# Editing a helical minibinder against a BLOC-1 subunit

The starting design was a 94-residue minibinder modelled against the helices of biogenesis of lysosome-related organelles complex 1 (BLOC-1) subunit 7 from Cimicomorpha.

Target sequence: MDPETGSTNTSLEDKTDDFCENPTRDSLAEGLMSVLKPTIDQLDERVRTTRVSQLELKQQLESLSEDLKNITYEQNSPLDLEVYSQKLLNSRHKITVVSNILQAAQGID

Starting design: MSDSSSSSDSGRSFVEIAEALERRGDGGDPPTLIVAYSLAIIETDRDRREVLRLLRRSGGRSADVLRRLLAVLRMIRENLVLLRDIAVIVERLA

The predicted pose of the binder on its target:
Amino acid sequence: MDPETGSTNTSLEDKTDDFCENPTRDSLAEGLMSVLKPTIDQLDERVRTTRVSQLELKQQLESLSEDLKNITYEQNSPLDLEVYSQKLLNSRHKITVVSNILQAAQGID
Amino acid sequence: MSDSSSSSDSGRSFVEIAEALERRGDGGDPPTLIVAYSLAIIETDRDRREVLRLLRRSGGRSADVLRRLLAVLRMIRENLVLLRDIAVIVERLA
């Protein structure tokens, strides 16, 4: 008994209002935005945090690249420095690709 | 260059997927990005294990540089997780 009473009135107004600008649609849009806003705010915070972290990462990579270069220059290390060089080059490539994908996903390019 | 001995045979590595997305210019859809970032995390964890192995055989300045490399790999992993979180949120909004 109770489920039928409320649905008939609401359904009719939703279907007839394409031409008449129903206030019920405006309330529905406001309700949808209030549900979406926390998720949009979470997204904005994650993007901001990621940008700060990427700047820090770029600085650390530049410092590390210089350290590895200096070790290679200064001495004939008993370690296989070619393995280190390949690991560093792969890491720098991953950072470059991650930065490019992040910018494309954000639409900032 | 071929990599016939790795599990990447059944799929492409993160770098290959990312370079293909850059060539296409369409930015990639969220499900594809989630897979790519997950693969990159796995590859980063493998790289971290290899660097730890090298660190056990190292001393002095070489060990210091390897510890710095481990810190950078941790930061790369954190960035990949953040990017994957972003892609998940974007997919939920779509």

Binder helix 4 supplied most of the interface, lying along the target from Thr39 to Glu74 and also touching Tyr84. Helices 2 and 3 met a later stretch of the target, from Lys87 to Ile101.

All structures and outcomes here were computed, and none was measured in an assay. Each candidate was built from, and compared with, the best design so far, called the reference. Edits always name binder residues.

## Asn79Ser/Ile86Tyr

On helix 4, Asn79 hydrogen-bonded to target Ser53, and Ile86 nestled among target Leu43, Arg46 and Val47. The Asn79Ser/Ile86Tyr variant was predicted to lose affinity and was dropped. It could not be placed reliably on the target, so serine's shorter reach and tyrosine's bulk were only possible explanations.

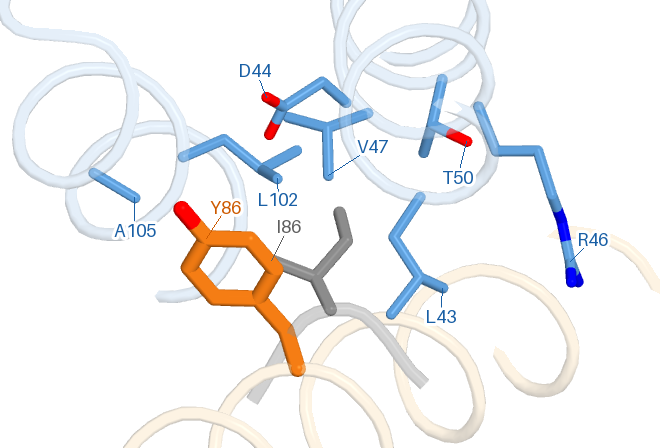
Ile86Tyr is shown with the old side chain in gray, the new one in orange, and target residues, including Leu43, Arg46 and Val47, in blue. Throughout, dashed lines are the polar contacts of just the one model drawn; a bond that most other predictions lack is treated as absent in the text.

## Arg68Glu/Met75Glu

Arg68, on helix 4, formed a hydrogen bond with target Ser63 and a salt bridge with Asp67, while binder Met75 lay against target Glu56, Leu57 and Gln60. Changing both to glutamate made predicted binding weaker, and the reference stood. No dependable pose emerged, but target Asp67 and Glu56 may have repelled the new acids.

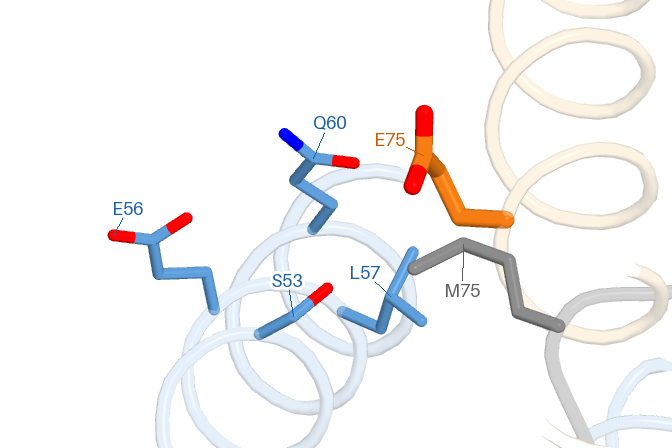
Met75Glu is shown with target Glu56, Leu57 and Gln60.

## Val15Tyr/Ile86Leu

Val15, on helix 2, touched target His93, and Ile86 met target Leu43, Arg46 and Val47. With Val15Tyr/Ile86Leu, modelled binding stayed about level, so neither edit was kept. Both new residues retained the old partners, suggesting that leucine could fill isoleucine's hydrophobic role.

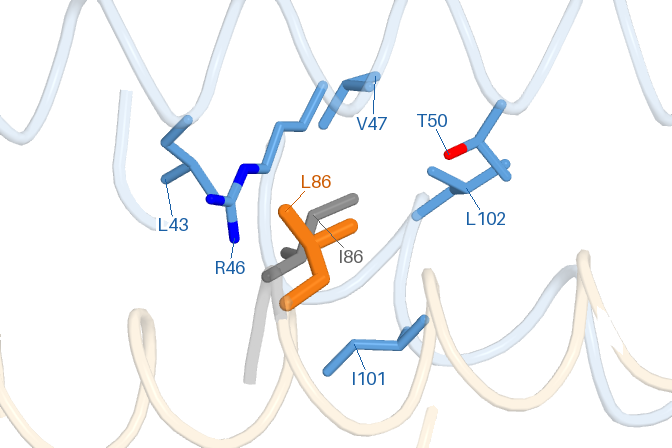
Ile86Leu is shown with target Leu43, Arg46 and Val47.

## Leu54Arg/Met75Leu/Ile76Gln

Leu54, on helix 3, only grazed target Val83. On helix 4, Met75 covered target Glu56, Leu57 and Gln60, and Ile76 also touched target Leu57. The triple variant was predicted to gain affinity and became the reference.

Arg54 formed a salt bridge with target Asp80, and Leu75 preserved methionine's contacts. Gln76 stayed against target Leu57 while hydrogen-bonding to Ser91. The new polar pairings plausibly helped, although no edit was tested alone.

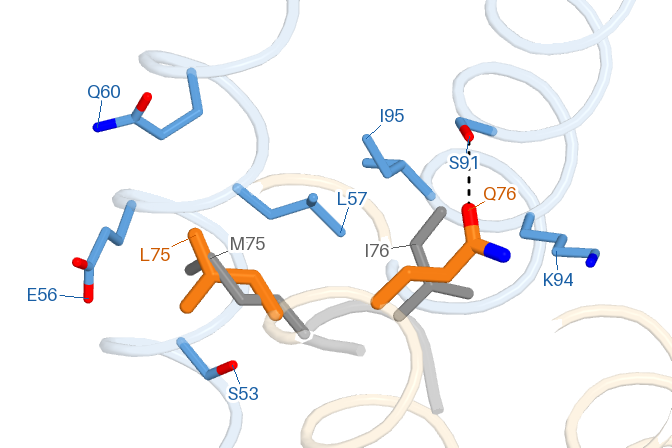
Met75Leu/Ile76Gln is shown with target Glu56, Leu57, Gln60 and Ser91.

## Pro30Ala/Asn79Gln

Pro30, on helix 3, had no consistent target partner, whereas Asn79 hydrogen-bonded to target Ser53. Pro30Ala/Asn79Gln weakened computed binding and was discarded. Gln79 bonded to the backbone of target Ser53 and touched Gln54, while binder Leu82 lost target Thr50. The longer amide may have disturbed local packing, though removing proline could also have mattered.

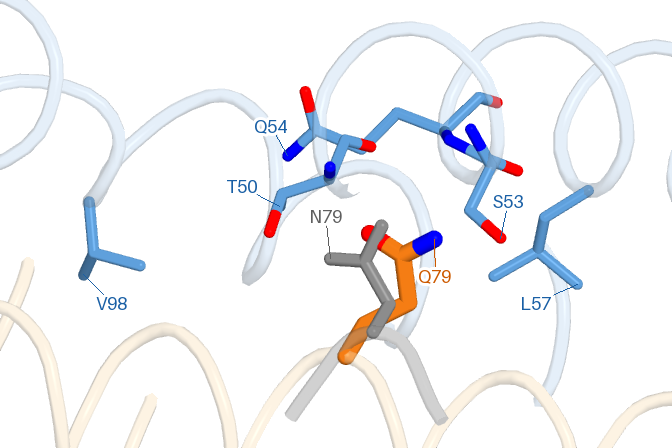
Asn79Gln is shown with target Thr50, Ser53 and Gln54.

## Asp85Asn/Val90Asp

Late in helix 4, Asp85 formed a salt bridge with target Arg46, and Val90 touched target Ile108. When both were edited, predicted binding went down, leaving the reference unchanged. Asn85 only brushed that arginine, and Asp90 found no lasting partner. Giving up both a charge pair and a hydrophobic contact was the likely cost.

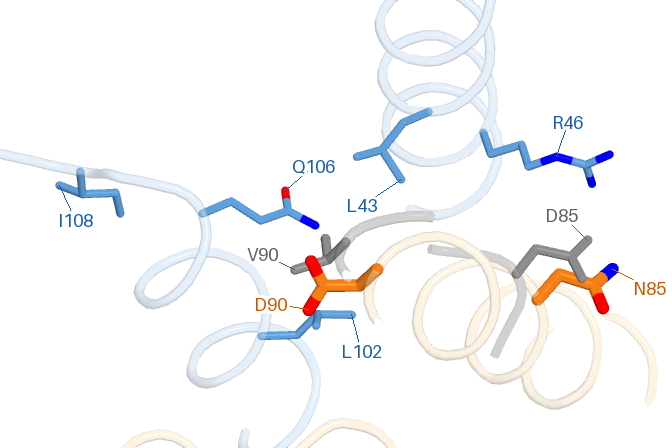
Asp85Asn/Val90Asp is shown with target Leu43, Arg46 and Ile108.

## Ala18Val/Asp47Val

Ala18, on helix 2, sat against target Val97, and Asp47, on helix 3, paired with target Lys87. The double-valine variant lost predicted affinity and was set aside. The binder shifted, with Val18 out of steady contact and Val47 against target Tyr84. Either the added bulk or the missing salt bridge could have prompted the move.

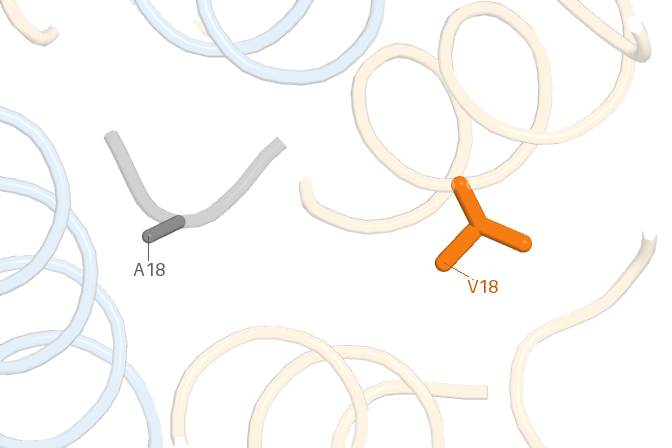
Ala18Val is shown with the old binder laid onto the new pose and no target residue near enough to draw.

## Leu75Met/Ile89Leu

On helix 4, Leu75 contacted target Glu56, Leu57 and Gln60, and Ile89 contacted target Gln42 and Leu43. Leu75Met/Ile89Leu made little difference to modelled binding and was not adopted. All those contacts survived, suggesting that both sites accepted similarly sized hydrophobic residues.

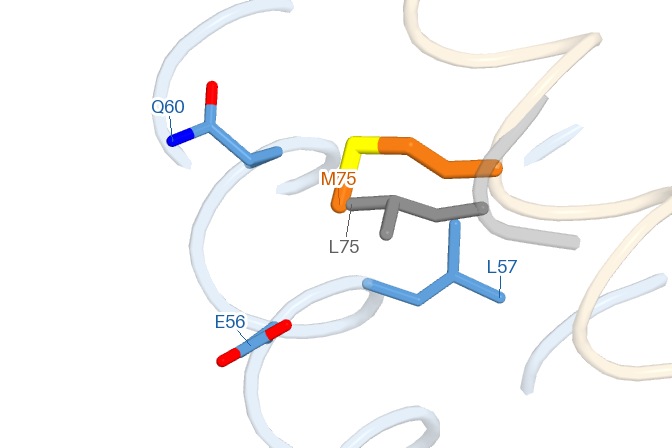
Leu75Met is shown with target Glu56, Leu57 and Gln60.

## Phe14Leu/Val90Glu

Phe14, on helix 2, rested on target Lys94, and Val90 on target Ile108. With Phe14Leu/Val90Glu, expected binding fell, and the reference was retained. Leu14 made no stable contact, while Glu90 lay against target Leu43. Leucine perhaps lacked the ring's reach, and a carboxylate probably suited its hydrophobic neighbor poorly.

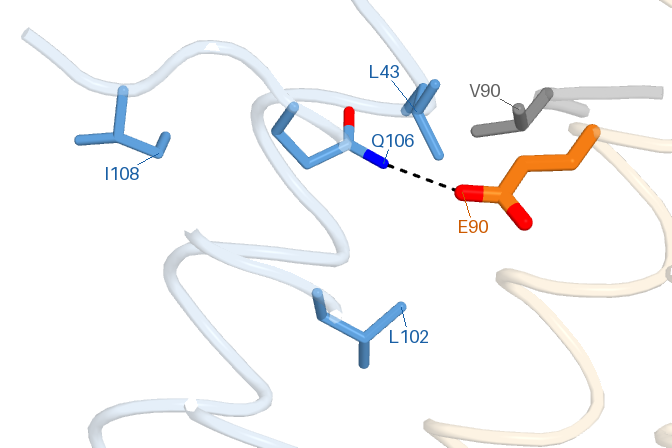
Val90Glu is shown with target Leu43, Leu102 and Ile108.

## Glu22Gly/Arg68Tyr

Glu22, on helix 2, skimmed target Val97 and Asn100, while Arg68 bonded to target Ser63 and Asp67. This variant was predicted to lose a great deal of affinity and was rejected. Its placement was too uncertain to reveal contacts. Tyrosine could not supply arginine's charge, however, and glycine may have loosened helix 2.

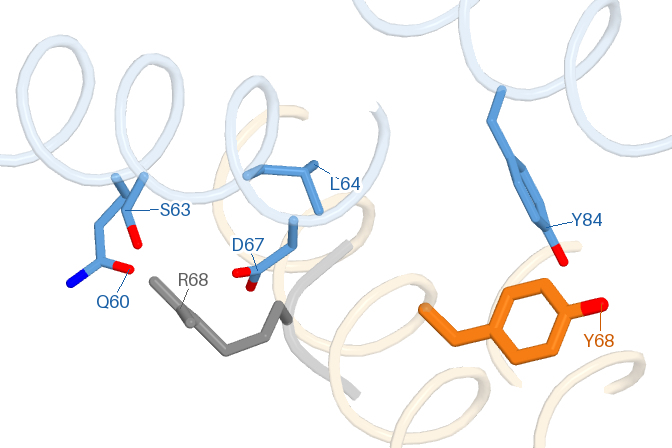
Arg68Tyr is shown laid onto the earlier design's pose, with target Ser63, Leu64 and Asp67.

## Asn79Leu/Leu83Tyr

Asn79 hydrogen-bonded to target Ser53, and Leu83, a turn along helix 4, touched target Thr50, Val98 and Leu102. Asn79Leu/Leu83Tyr made computed binding weaker and was dropped. Leu79 met target Thr50, Ser53 and Gln54 without the hydrogen bond. Tyr83 kept target Thr50 and bonded to Gln54 but left Val98 and Leu102. The new bond apparently did not repay those losses.

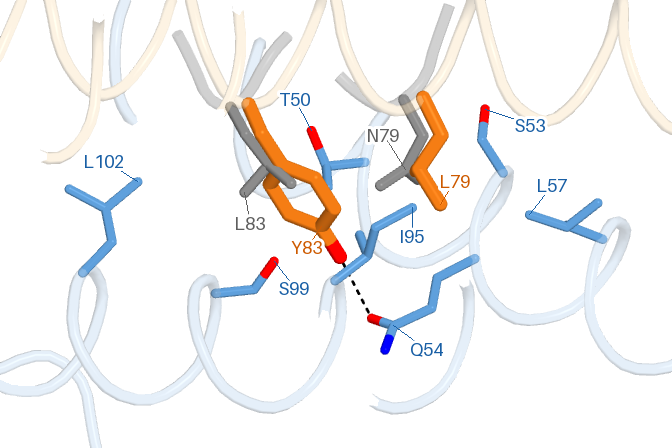
Asn79Leu/Leu83Tyr is shown with target Thr50, Ser53 and Gln54.

## Ser10Glu/Ser62Glu

Neither Ser10, in a loop, nor Ser62, on helix 4, engaged the target consistently. When both became glutamate, predicted binding went up, and this candidate became the reference. Glu10 remained unengaged, but Glu62 lay against target Tyr84 and hydrogen-bonded to it. That extra reach offered a likely explanation, although the two edits were not separated.

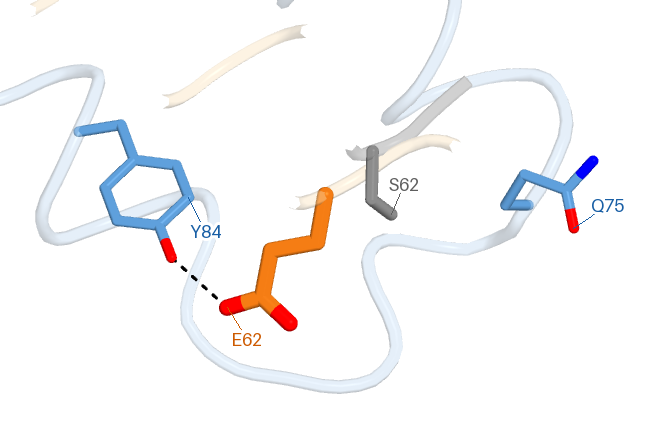
Ser62Glu is shown with target Gln75 and Tyr84.

## Gly27Ala/Glu43Lys

Gly27, in a loop, lightly touched target Ile101, and Glu43, on helix 3, formed a salt bridge with target Lys94. The variant lost modelled affinity and was discarded. Neither new residue held a target contact. The charge reversal probably replaced attraction with repulsion, and alanine may have constrained the loop.

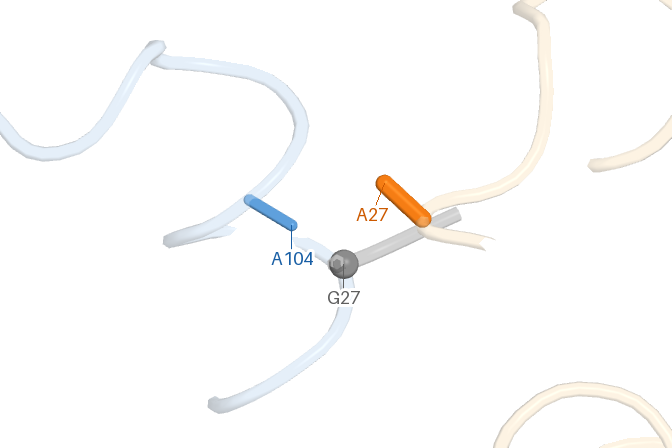
Gly27Ala is shown with target Ala104.

## Arg68His/Leu83Tyr

Arg68 engaged target Ser63, Leu64 and Asp67, while Leu83 met target Thr50, Val98 and Leu102. Arg68His/Leu83Tyr weakened predicted binding, so the reference stood. His68 hydrogen-bonded to target Gln60 and Asp67 but formed no salt bridge, and Tyr83 lost target Leu102. A mostly neutral histidine, a bulky tyrosine or both may have been responsible.

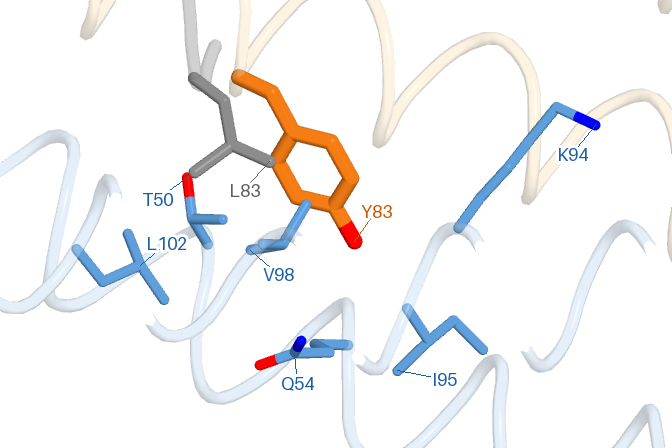
Leu83Tyr is shown with target Thr50, Val98 and Leu102.

## Leu33Trp/Val72Ile

Leu33, on helix 3, touched target Ile101, and Val72, on helix 4, touched target Gln60 and Leu61. With both enlarged, computed binding stayed roughly the same, and the edits were not kept. Trp33 additionally reached target Ala104, and Ile72 target Leu64. The contacts did not explain why this extra packing brought no gain.

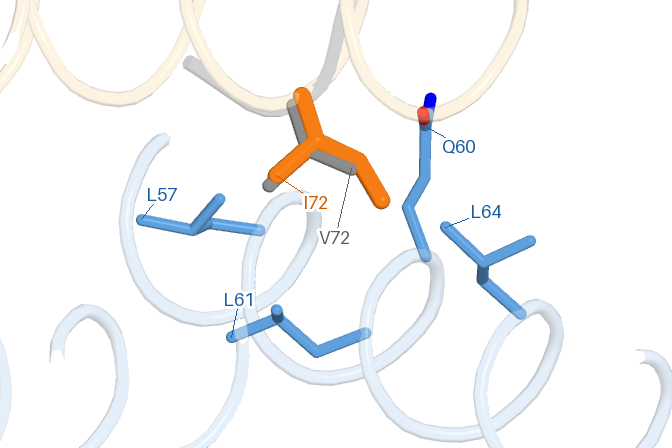
Val72Ile is shown with target Gln60, Leu61 and Leu64.

## Ala36Leu/Leu83Asn

Ala36, on helix 3, lacked a regular target partner, while Leu83 contacted target Thr50, Val98 and Leu102. The Ala36Leu/Leu83Asn variant gained predicted affinity and became the reference.

Leu36 just brushed target Val97 and Ile101, and Asn83 retained only target Val98. Elsewhere, binder Glu43 settled against target Lys94, and binder Ile86 against target Thr50. Subtle repacking may have helped, but the edited residues' own contacts did not account for the result.

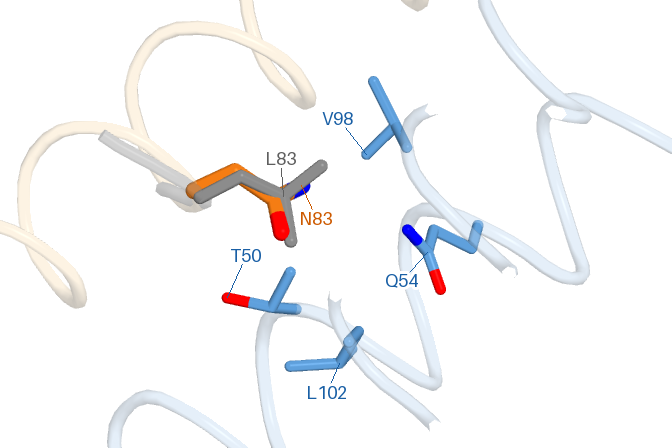
Leu83Asn is shown with target Thr50, Val98 and Leu102.

## Leu82His/Ile89Phe

On helix 4, Leu82 lay against target Thr49 and Thr50, and Ile89 against target Gln42 and Leu43. With Leu82His/Ile89Phe, predicted binding went down, and the reference was kept. His82 lost target Thr49, Phe89 added target Thr39, and binder Asp85 lost its salt bridge to target Arg46. The rings may have fitted less well than the aliphatic chains.

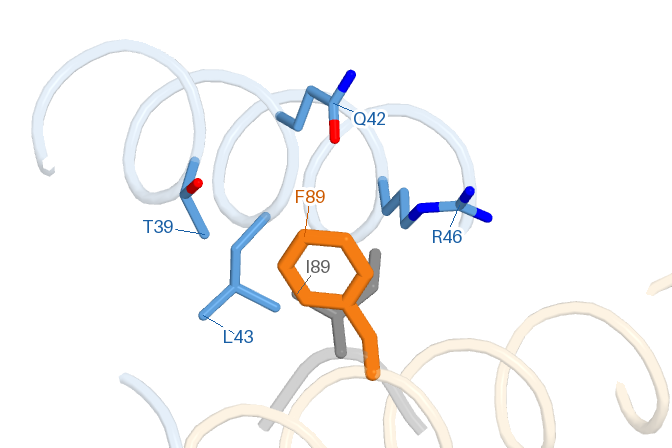
Ile89Phe is shown with target Thr39, Gln42, Leu43 and Arg46.

## The final design and what the predictions favored

The best design carried Ser10Glu/Ala36Leu/Leu54Arg/Ser62Glu/Met75Leu/Ile76Gln/Leu83Asn. It was predicted to bind far better than the starting design, through a confidently modelled interface.

Final design: MSDSSSSSDEGRSFVEIAEALERRGDGGDPPTLIVLYSLAIIETDRDRREVLRRLRRSGGREADVLRRLLAVLRLQRENLVLNRDIAVIVERLA

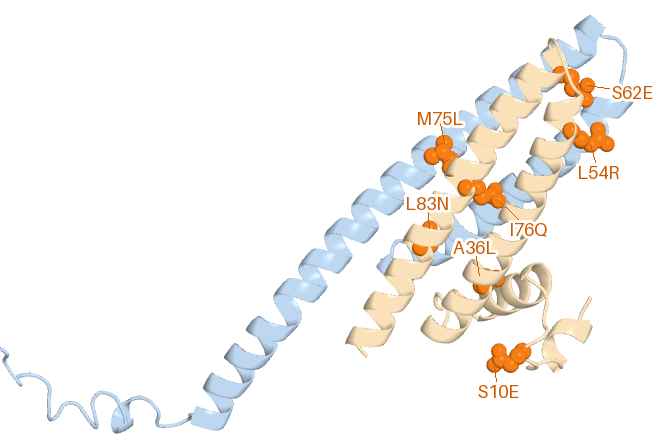
The final complex is shown with the target in pale blue, the binder in pale orange, and side chains that differ from the start as orange spheres.

The predictions favored an aliphatic face on binder helix 4, at positions 65, 66, 69, 72, 75, 82, 86, 89, 90 and 93, supported by Phe14 and a small Ala18 on helix 2. They also favored well-placed hydrogen bonds, from binder Glu62, Gln76 and Asn79 to target Tyr84, Ser91 and Ser53, respectively. Complementary charges completed the pattern, with binder Arg68 facing target Asp67, and binder Glu43, Asp47 and Asp85 facing target Lys94, Lys87 and Arg46.

Because edits always came in groups, the lessons for single positions remained inferences. On the binder, the predictions argued against breaking those salt bridges, replacing Asn79, putting an acid at position 90, or placing rings at 82 and 89 together. Position 83 accepted asparagine, whereas both candidates with tyrosine there fared worse.